A methionine near the end of a helix lies at the heart of this site, with a row of acidic side chains on one side and a short loop on the other. The target is a Terrabacteria protein containing a valyl-tRNA synthetase tRNA-binding arm domain, and the binder is an antibody Fv. All structures and outcomes here come from a structural model: they are plausible predictions, unverified by experiment.

Target: MLFMDRAELERELDRLKEELEDIKLERYFMLEKTSIHVPGHLRNKYDKEIGKIENRIEKVETELSLLL

Starting binder: VH: EVQLVESGGGLVQPGGSLRLSCAASGFTKPLRYMHWVRQAPGKGLEWVAYIDTRFDDTSYADSVKGRFTISADTSKNTAYLQMNSLRAEDTAVYYCAREEFRRDTPAIFPYWGQGTLVTVSS VL: DIQMTQSPSSLSASVGDRVTITCRASQSTNNDVAWYQQKPGKAPKLLIYSDSILESGVPSRFSGSRSGTDFTLTISSLQPEDFATYYCQQQDPFLWTFGQGTKVEIK

Backbone model:
Amino acid sequence: MLFMDRAELERELDRLKEELEDIKLERYFMLEKTSIHVPGHLRNKYDKEIGKIENRIEKVETELSLLL
Amino acid sequence: EVQLVESGGGLVQPGGSLRLSCAASGFTKPLRYMHWVRQAPGKGLEWVAYIDTRFDDTSYADSVKGRFTISADTSKNTAYLQMNSLRAEDTAVYYCAREEFRRDTPAIFPYWGQGTLVTVSS
Amino acid sequence: DIQMTQSPSSLSASVGDRVTITCRASQSTNNDVAWYQQKPGKAPKLLIYSDSILESGVPSRFSGSRSGTDFTLTISSLQPEDFATYYCQQQDPFLWTFGQGTKVEIK
């Protein structure tokens, strides 16, 4: 029903890219910069969440390309 | 004007229960890592529990495992601490604290509530 | 496990004195240290993070440094409002351990 205009899609893309950068930094600190051994299931949770954000970025990029 | 506000403290007998709340407001980022830290009268800070609201992961200090449960309702920006089987040594001011990952540093607590007092006494 | 041990547990000093508080990690760590100030009846306040970076609004008389497993908080010229208890905390995402605290009292 609701269509996002180009400016709205560009703002959403910027927000998603910032979110992706943030979660990758969190993953680094949570999994690699700690003094304890971290269980593998936490790695899977981060990788899954990163994948979700990457998929949303791809969808927004596709929508932007269709507004040509 | 970010703010954390604890509530639910009070006087309770040993073996009783209380539920604490920590309401967050004014933050531009979603609730993510929330902690409870307590301080017994005249004593230092003791970490109690945390929740990672993205993954619903929790952790507890050994002194409270099996008795305390941390939870969160992200739609209300609120974390909770359910405290059961309370003991005299649980008497403390309970703070909620929001952990922040800044781009160049992790695991700091820049935001604290003012605390809520829990007194466990016969 | 890494424990953080503060010294001294308490000290008395006069306004204008240089005060140094030490926090020692029980073993070598790559993680930085944060410092908190707590006044009676108040929540802790972040002063310093990443060993030496001042939080916004913190006076420049506060400084932090690191040498190996020793982390120090220094107040270059003690003021009356600096009467408080100070805590170190290692910045490990899974080991949220605080030092036991150092109480600073005015003589």

Numbering runs sequentially along each chain. Binder residues are marked heavy or light, and unmarked residues are the target's. Each variant is built on, and compared with, the template, meaning the best design so far.

Problem: Heavy P106 rests on F29, and light P93 on M30 and T34. How should a variant with heavy P106Q and light P93Q rank against the template?

Solution: Below it in predicted binding. The model cannot place this variant reliably. Flexible, polar glutamines may loosen both loops and suit the greasy F29 and M30 poorly.

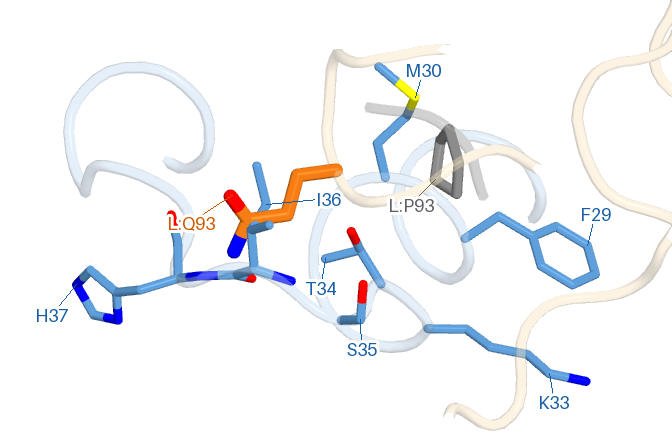
Light P93Q near M30 and T34, laid onto the template's pose, with the old side chain gray, the new one orange and target residues blue. In every panel, a dashed line is a polar contact in that particular model; the text follows the consensus of the predictions, so the two can differ.

Problem: Neither heavy D52 nor heavy T105 touches the target steadily. Do heavy D52N and T105S push affinity up or down?

Solution: Sharply up, the model predicts, and this becomes the template. Heavy N52 hydrogen-bonds to E26, while heavy S105 only grazes F29. Replacing an acid with a neutral amide beside E26 probably relieves repulsion, though neither swap is tested alone.

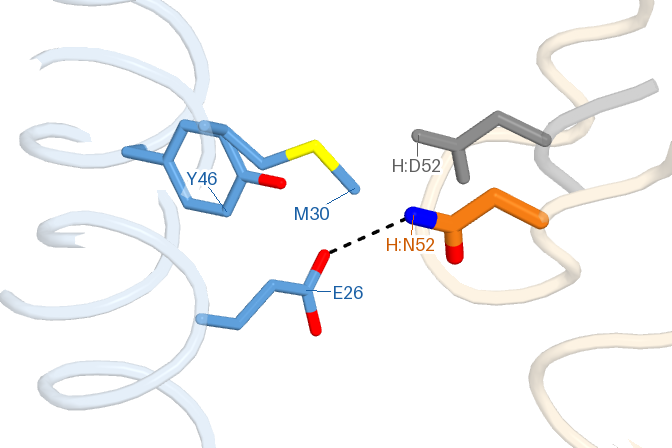
Heavy D52N with E26, M30 and Y46.

Problem: Heavy R54 lies against I23 and forms a salt bridge with E26; heavy S105 brushes F29. Do heavy R54A and S105I make a weaker or stronger partner?

Solution: Much weaker, by prediction, with no dependable pose. Alanine has neither the reach nor the charge to pair with E26, which is the likeliest cost.

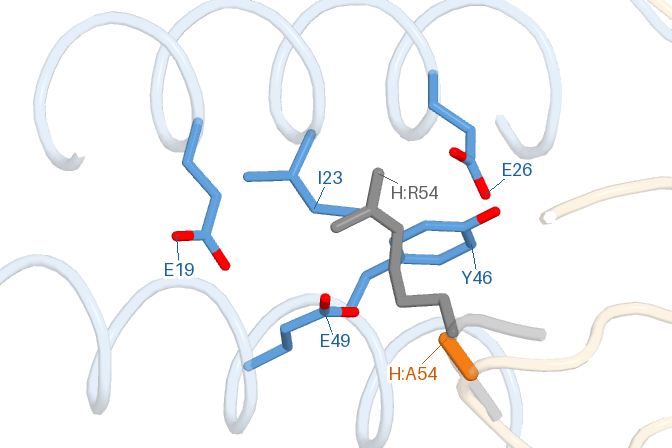
Heavy R54A with I23 and E26.

Problem: Heavy Y33 hydrogen-bonds to E26, and heavy R103 skims L25 and F29. Light P93 touches M30, K33 and T34, and light F94 covers M30, T34, I36 and L42. Does binding improve with heavy Y33L and R103A plus light P93R and F94P?

Solution: No, predicted binding declines. Light P94 makes no lasting contact, light R93 keeps only M30, and the new heavy side chains hardly reach the target. Uncovering the hydrophobic patch around I36 and L42 probably contributes.

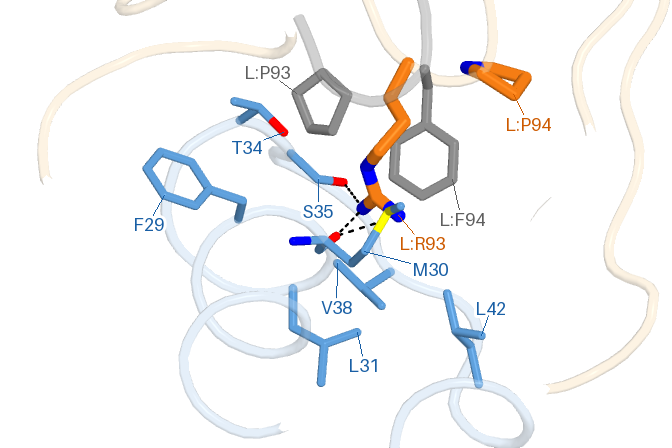
Light P93R and F94P near M30, T34 and L42, with the template laid onto the new pose.

Problem: Light D92 hydrogen-bonds to T34 and S35, beside light F94 on its hydrophobic patch. Should I prioritize light D92Y with F94Q?

Solution: No, expected binding falls. Light Y92 leans on T34 without the hydrogen bonds, and light Q94 only brushes M30 and I36. The swaps seem to put an aromatic ring where polar bonds fit, and a polar group where a ring fits.

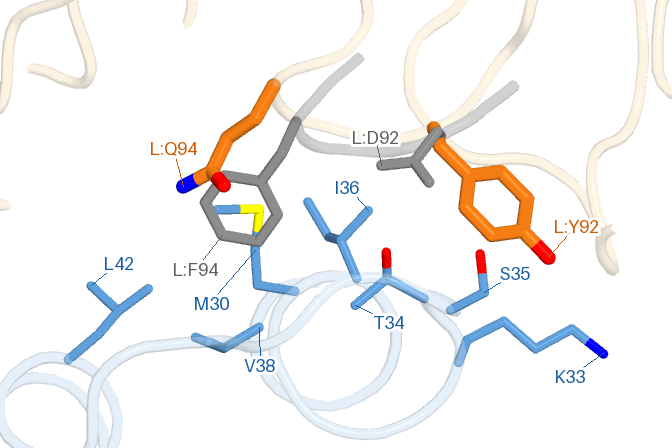
Light D92Y and F94Q with M30, T34, S35 and I36.

Problem: Heavy R54 pairs with E26, and heavy F55 lies across K45, Y46 and E49. Light N31 and Q90 graze the target's loop. Where does a variant with heavy R54I and F55D plus light N31Q and Q90T rank?

Solution: Far below the template in the model, which finds no convincing arrangement. Removing a positive charge and adding a negative one near E26 and E49 plausibly repels this acidic surface.

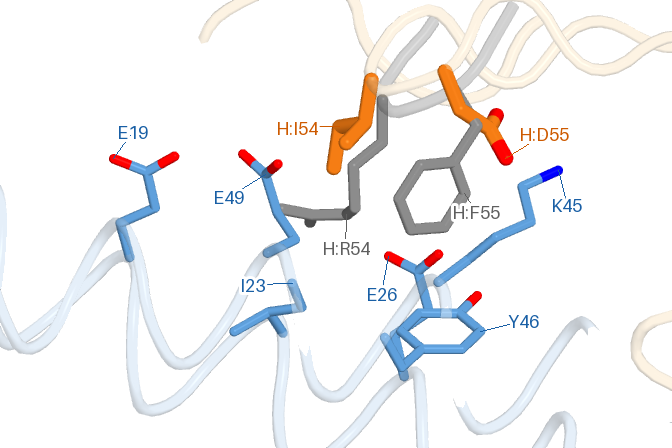
Heavy R54I and F55D near E26, Y46 and E49, laid onto the template's pose.

Problem: Heavy R54 holds I23 and E26, whereas heavy R102 just skims L25 and F29. Which way do heavy R54Q and R102N move affinity?

Solution: Steeply down, as computed. Heavy Q54 turns to E49, heavy N52 loses its bond to E26, and heavy N102 still only skims. Heavy R32 picks up a salt bridge to E26, apparently without compensating. Both swaps remove positive charge facing an acidic helix.

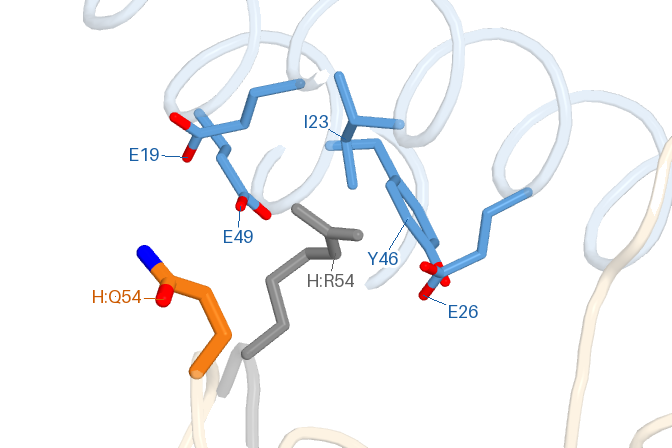
Heavy R54Q with I23, E26 and E49.

Problem: Heavy F55 covers K45, Y46 and E49, and heavy F101 covers E26, F29 and M30. Light D92 and P93 hold the loop around T34. Is a variant with heavy F55H and F101L plus light D92E and P93L weaker or stronger?

Solution: Far weaker, the prediction suggests, and its position is uncertain. Even fairly conservative swaps may spoil the fit when several contact points change together, but no culprit can be singled out.

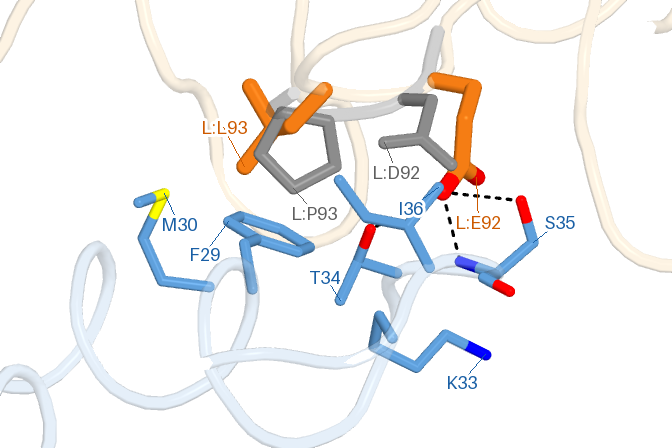
Light D92E and P93L with M30, T34 and S35.

Problem: Heavy P106 sits on F29, and light F94 on M30, T34, I36 and L42. Do heavy P106T and light F94W improve on the template?

Solution: Yes, modelled binding improves, and both are carried forward. Heavy T106 keeps F29. Light W94 retains its patch and adds a hydrogen bond to the M30 backbone, while heavy Y50 also settles against M30. Tryptophan may help by combining a broad hydrophobic face with a hydrogen-bond donor.

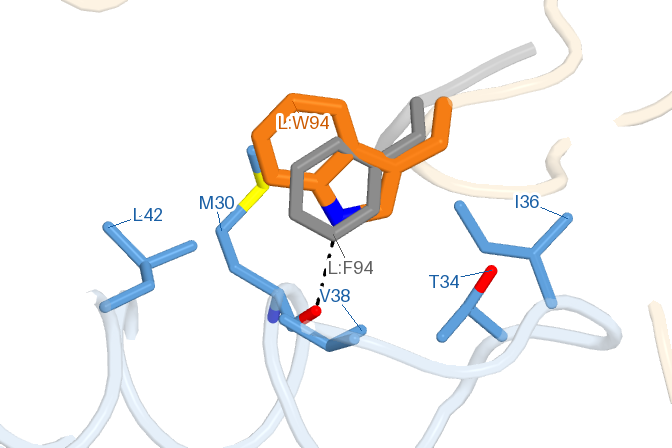
Light F94W with M30, T34, I36 and L42.

Problem: Heavy F55 spans L42, K45, Y46 and E49, heavy F101 spans E26, F29 and M30, heavy R102 grazes L25 and F29, and light L95 touches I36. Should I prioritize heavy F55A, F101Y and R102S with light L95I?

Solution: No, predicted binding drops a long way. The binder shifts, leaving heavy A55 on K48 and E49, heavy Y101 and S102 in faint contact, and light I95 detached. The salt bridge from heavy D57 to K45 also breaks. Both phenylalanines may help seat the binder.

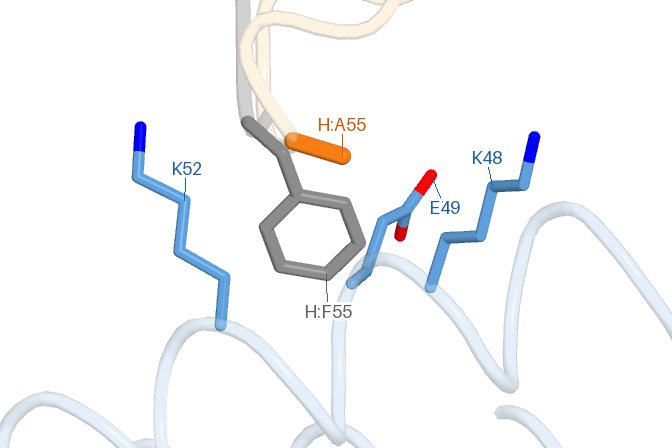
Heavy F55A near K48 and E49, with the template laid onto the new pose.

Problem: Light D92 bonds to T34 and S35, and light P93 nestles against F29, M30, K33 and T34. How should light D92V with P93G be ranked?

Solution: Far below the template, by the model's estimate. Light V92 makes only glancing contact, light G93 keeps just a backbone bond to T34, and light W94 loses its bond to M30. Valine's side chain cannot hydrogen-bond, and glycine probably slackens the loop.

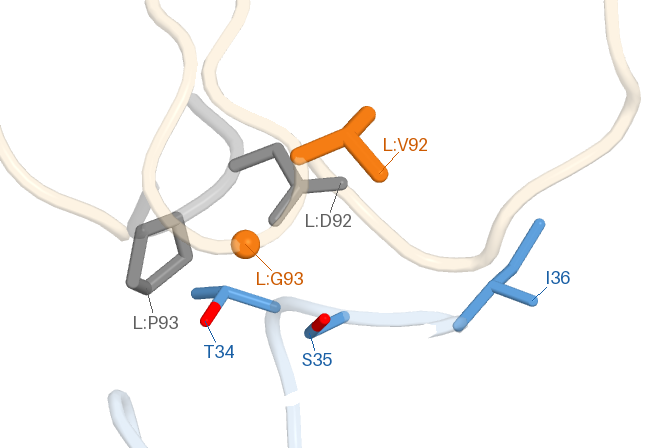
Light D92V and P93G near T34, S35 and I36, with the template laid onto the new pose.

Problem: Heavy Y33 bonds to E26, and heavy F109 has no regular contact. Light N31 grazes K33, and light W94 covers M30, T34, I36 and L42. Do heavy Y33I and F109K plus light N31A and W94M raise or lower affinity?

Solution: They are predicted to raise it, giving a new template. Heavy I33 and light M94 both meet M30, with the latter also on L42. Light A31 pairs backbone to backbone with T34, and heavy N52 moves its bond from E26 to Y46. Flanking M30 and drawing the loop closer may outweigh the lost bonds. Contacts reveal no role for heavy K109.

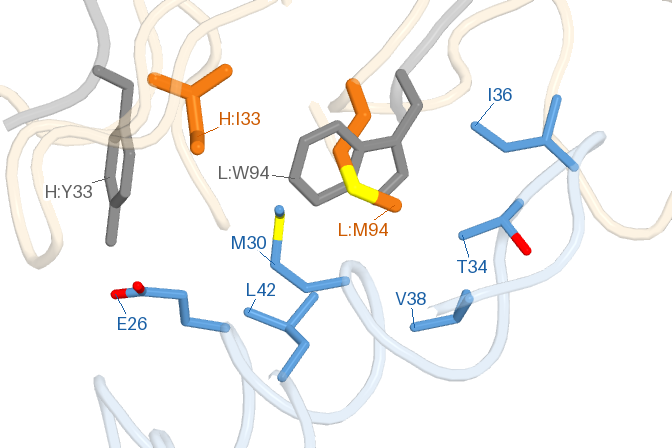
Heavy Y33I and light W94M with E26, M30 and L42.

Problem: Heavy R54 bridges to E26. Heavy R103 now bridges to E18 and D22 and lies along E21 and L25. Do heavy R54S and R103K make a weaker or stronger partner?

Solution: Weaker, according to the model. Heavy S54 falls out of contact, and heavy K103 pairs only with E21. Arginine's broad charged tip probably spans neighboring acids better than lysine's, though losing heavy R54 could explain the decline by itself.

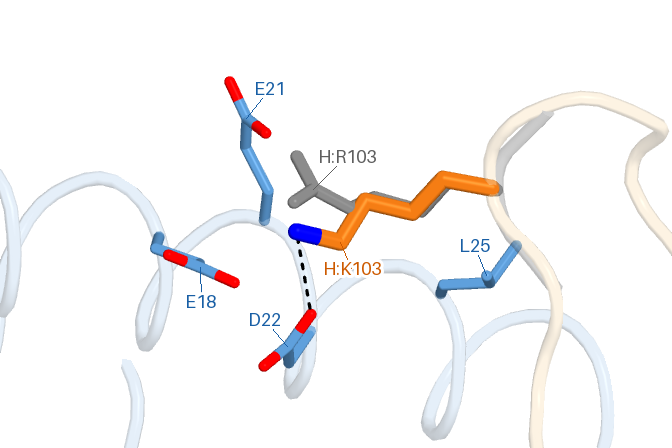
Heavy R103K with E18, E21, D22 and L25.

Problem: Heavy K29 forms salt bridges with E18 and D22, and light A31 has its backbone bond to T34. Is binding better with heavy K29R and light A31N?

Solution: No, computed binding declines. Heavy R29 keeps D22 but loses E18, so arginine is no automatic upgrade. Light N31 still touches T34, but both it and light N30 lack their backbone bonds to that residue. A small side chain may let the backbones approach.

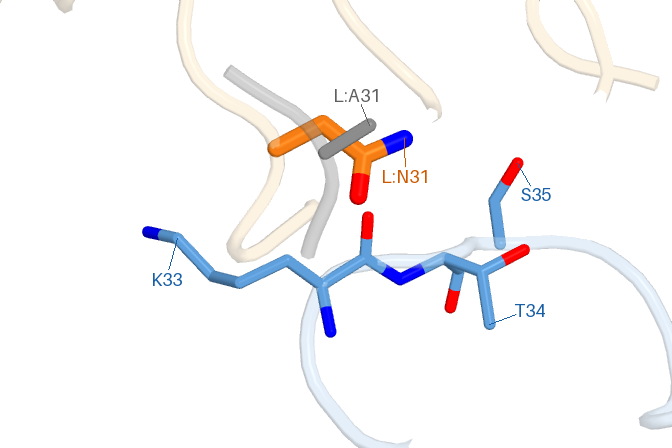
Light A31N with K33, T34 and S35.

Problem: Light N30 hydrogen-bonds along E32, K33 and T34, and light P93 touches M30. Should I prioritize light N30K with P93F?

Solution: No, binding is expected to fall markedly. Light K30 bonds to K33 and S35 but gives up E32 and T34. Light F93 reaches F29 and M30, while heavy I33 loses M30. The bulkier pair may crowd a closely fitted region.

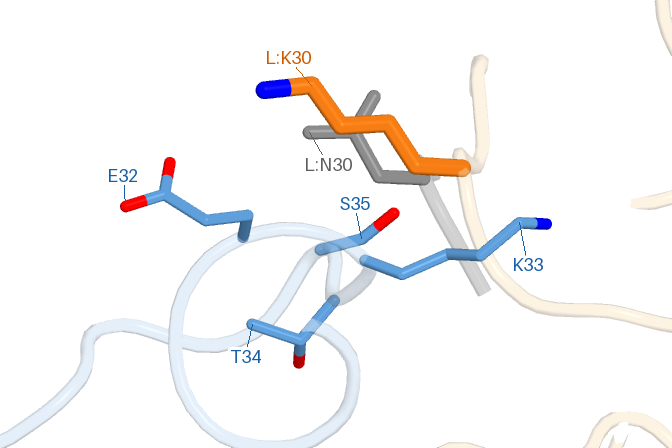
Light N30K with E32, K33, T34 and S35.

Problem: Heavy F55 covers L42, K45, Y46 and E49, heavy F101 covers L25, E26 and F29, and heavy I108 touches F29. Light N30 bonds along the loop. Where does a variant with heavy F55V, F101W and I108E plus light N30D rank?

Solution: Below the template in predicted binding. Heavy W101 and E108 keep the old contacts, but heavy V55 misses E49, heavy D57 releases K45, and light D30 bonds only to K33. The lost bonds and two added acids facing an acidic target may share the blame.

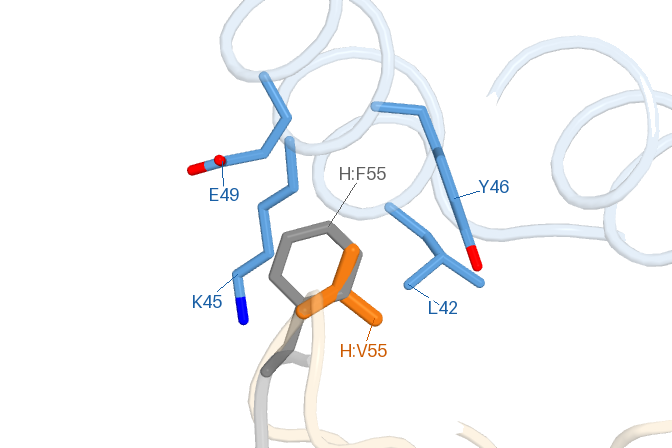
Heavy F55V with L42, K45, Y46 and E49.

The best design carries heavy Y33I, D52N, T105S, P106T and F109K with light N31A and F94M. Its modelled interface is confident, and it is predicted to bind far better than the start.

Final binder: VH: EVQLVESGGGLVQPGGSLRLSCAASGFTKPLRIMHWVRQAPGKGLEWVAYINTRFDDTSYADSVKGRFTISADTSKNTAYLQMNSLRAEDTAVYYCAREEFRRDSTAIKPYWGQGTLVTVSS VL: DIQMTQSPSSLSASVGDRVTITCRASQSTNADVAWYQQKPGKAPKLLIYSDSILESGVPSRFSGSRSGTDFTLTISSLQPEDFATYYCQQQDPMLWTFGQGTKVEIK

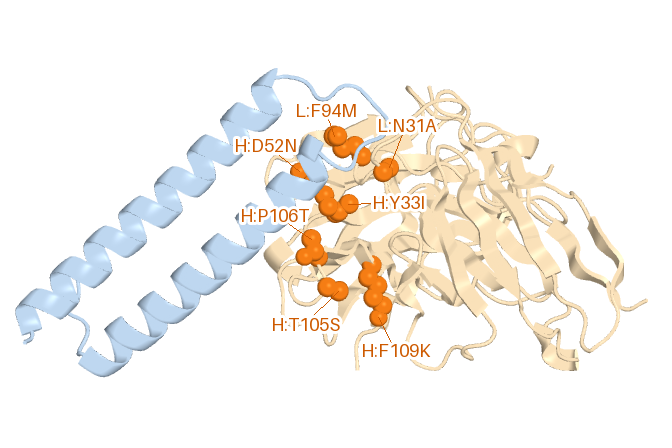
The final complex, with the target pale blue, the binder pale orange and side chains that differ from the start as orange spheres.

Since swaps always come in groups, each position's preference is an inference. On the acidic helix, the predictions favor positive charge: heavy K29 and R103 for E18 and D22, and heavy R54 for E26, with a neutral amide nearby at heavy 52. They favor hydrophobic cover for F29, M30, L42 and Y46, from phenylalanines at heavy 55 and 101, isoleucine at heavy 33, and a large nonpolar side chain at light 94. The loop from K33 to I36 appears to suit compact partners, with light N30, A31 and D92 supplying hydrogen bonds and light P93 supplying shape. The predictions argue against adding acids near the target's acids, losing heavy R54, shrinking heavy F55, replacing light D92 or P93, and putting glutamine or proline at light 94.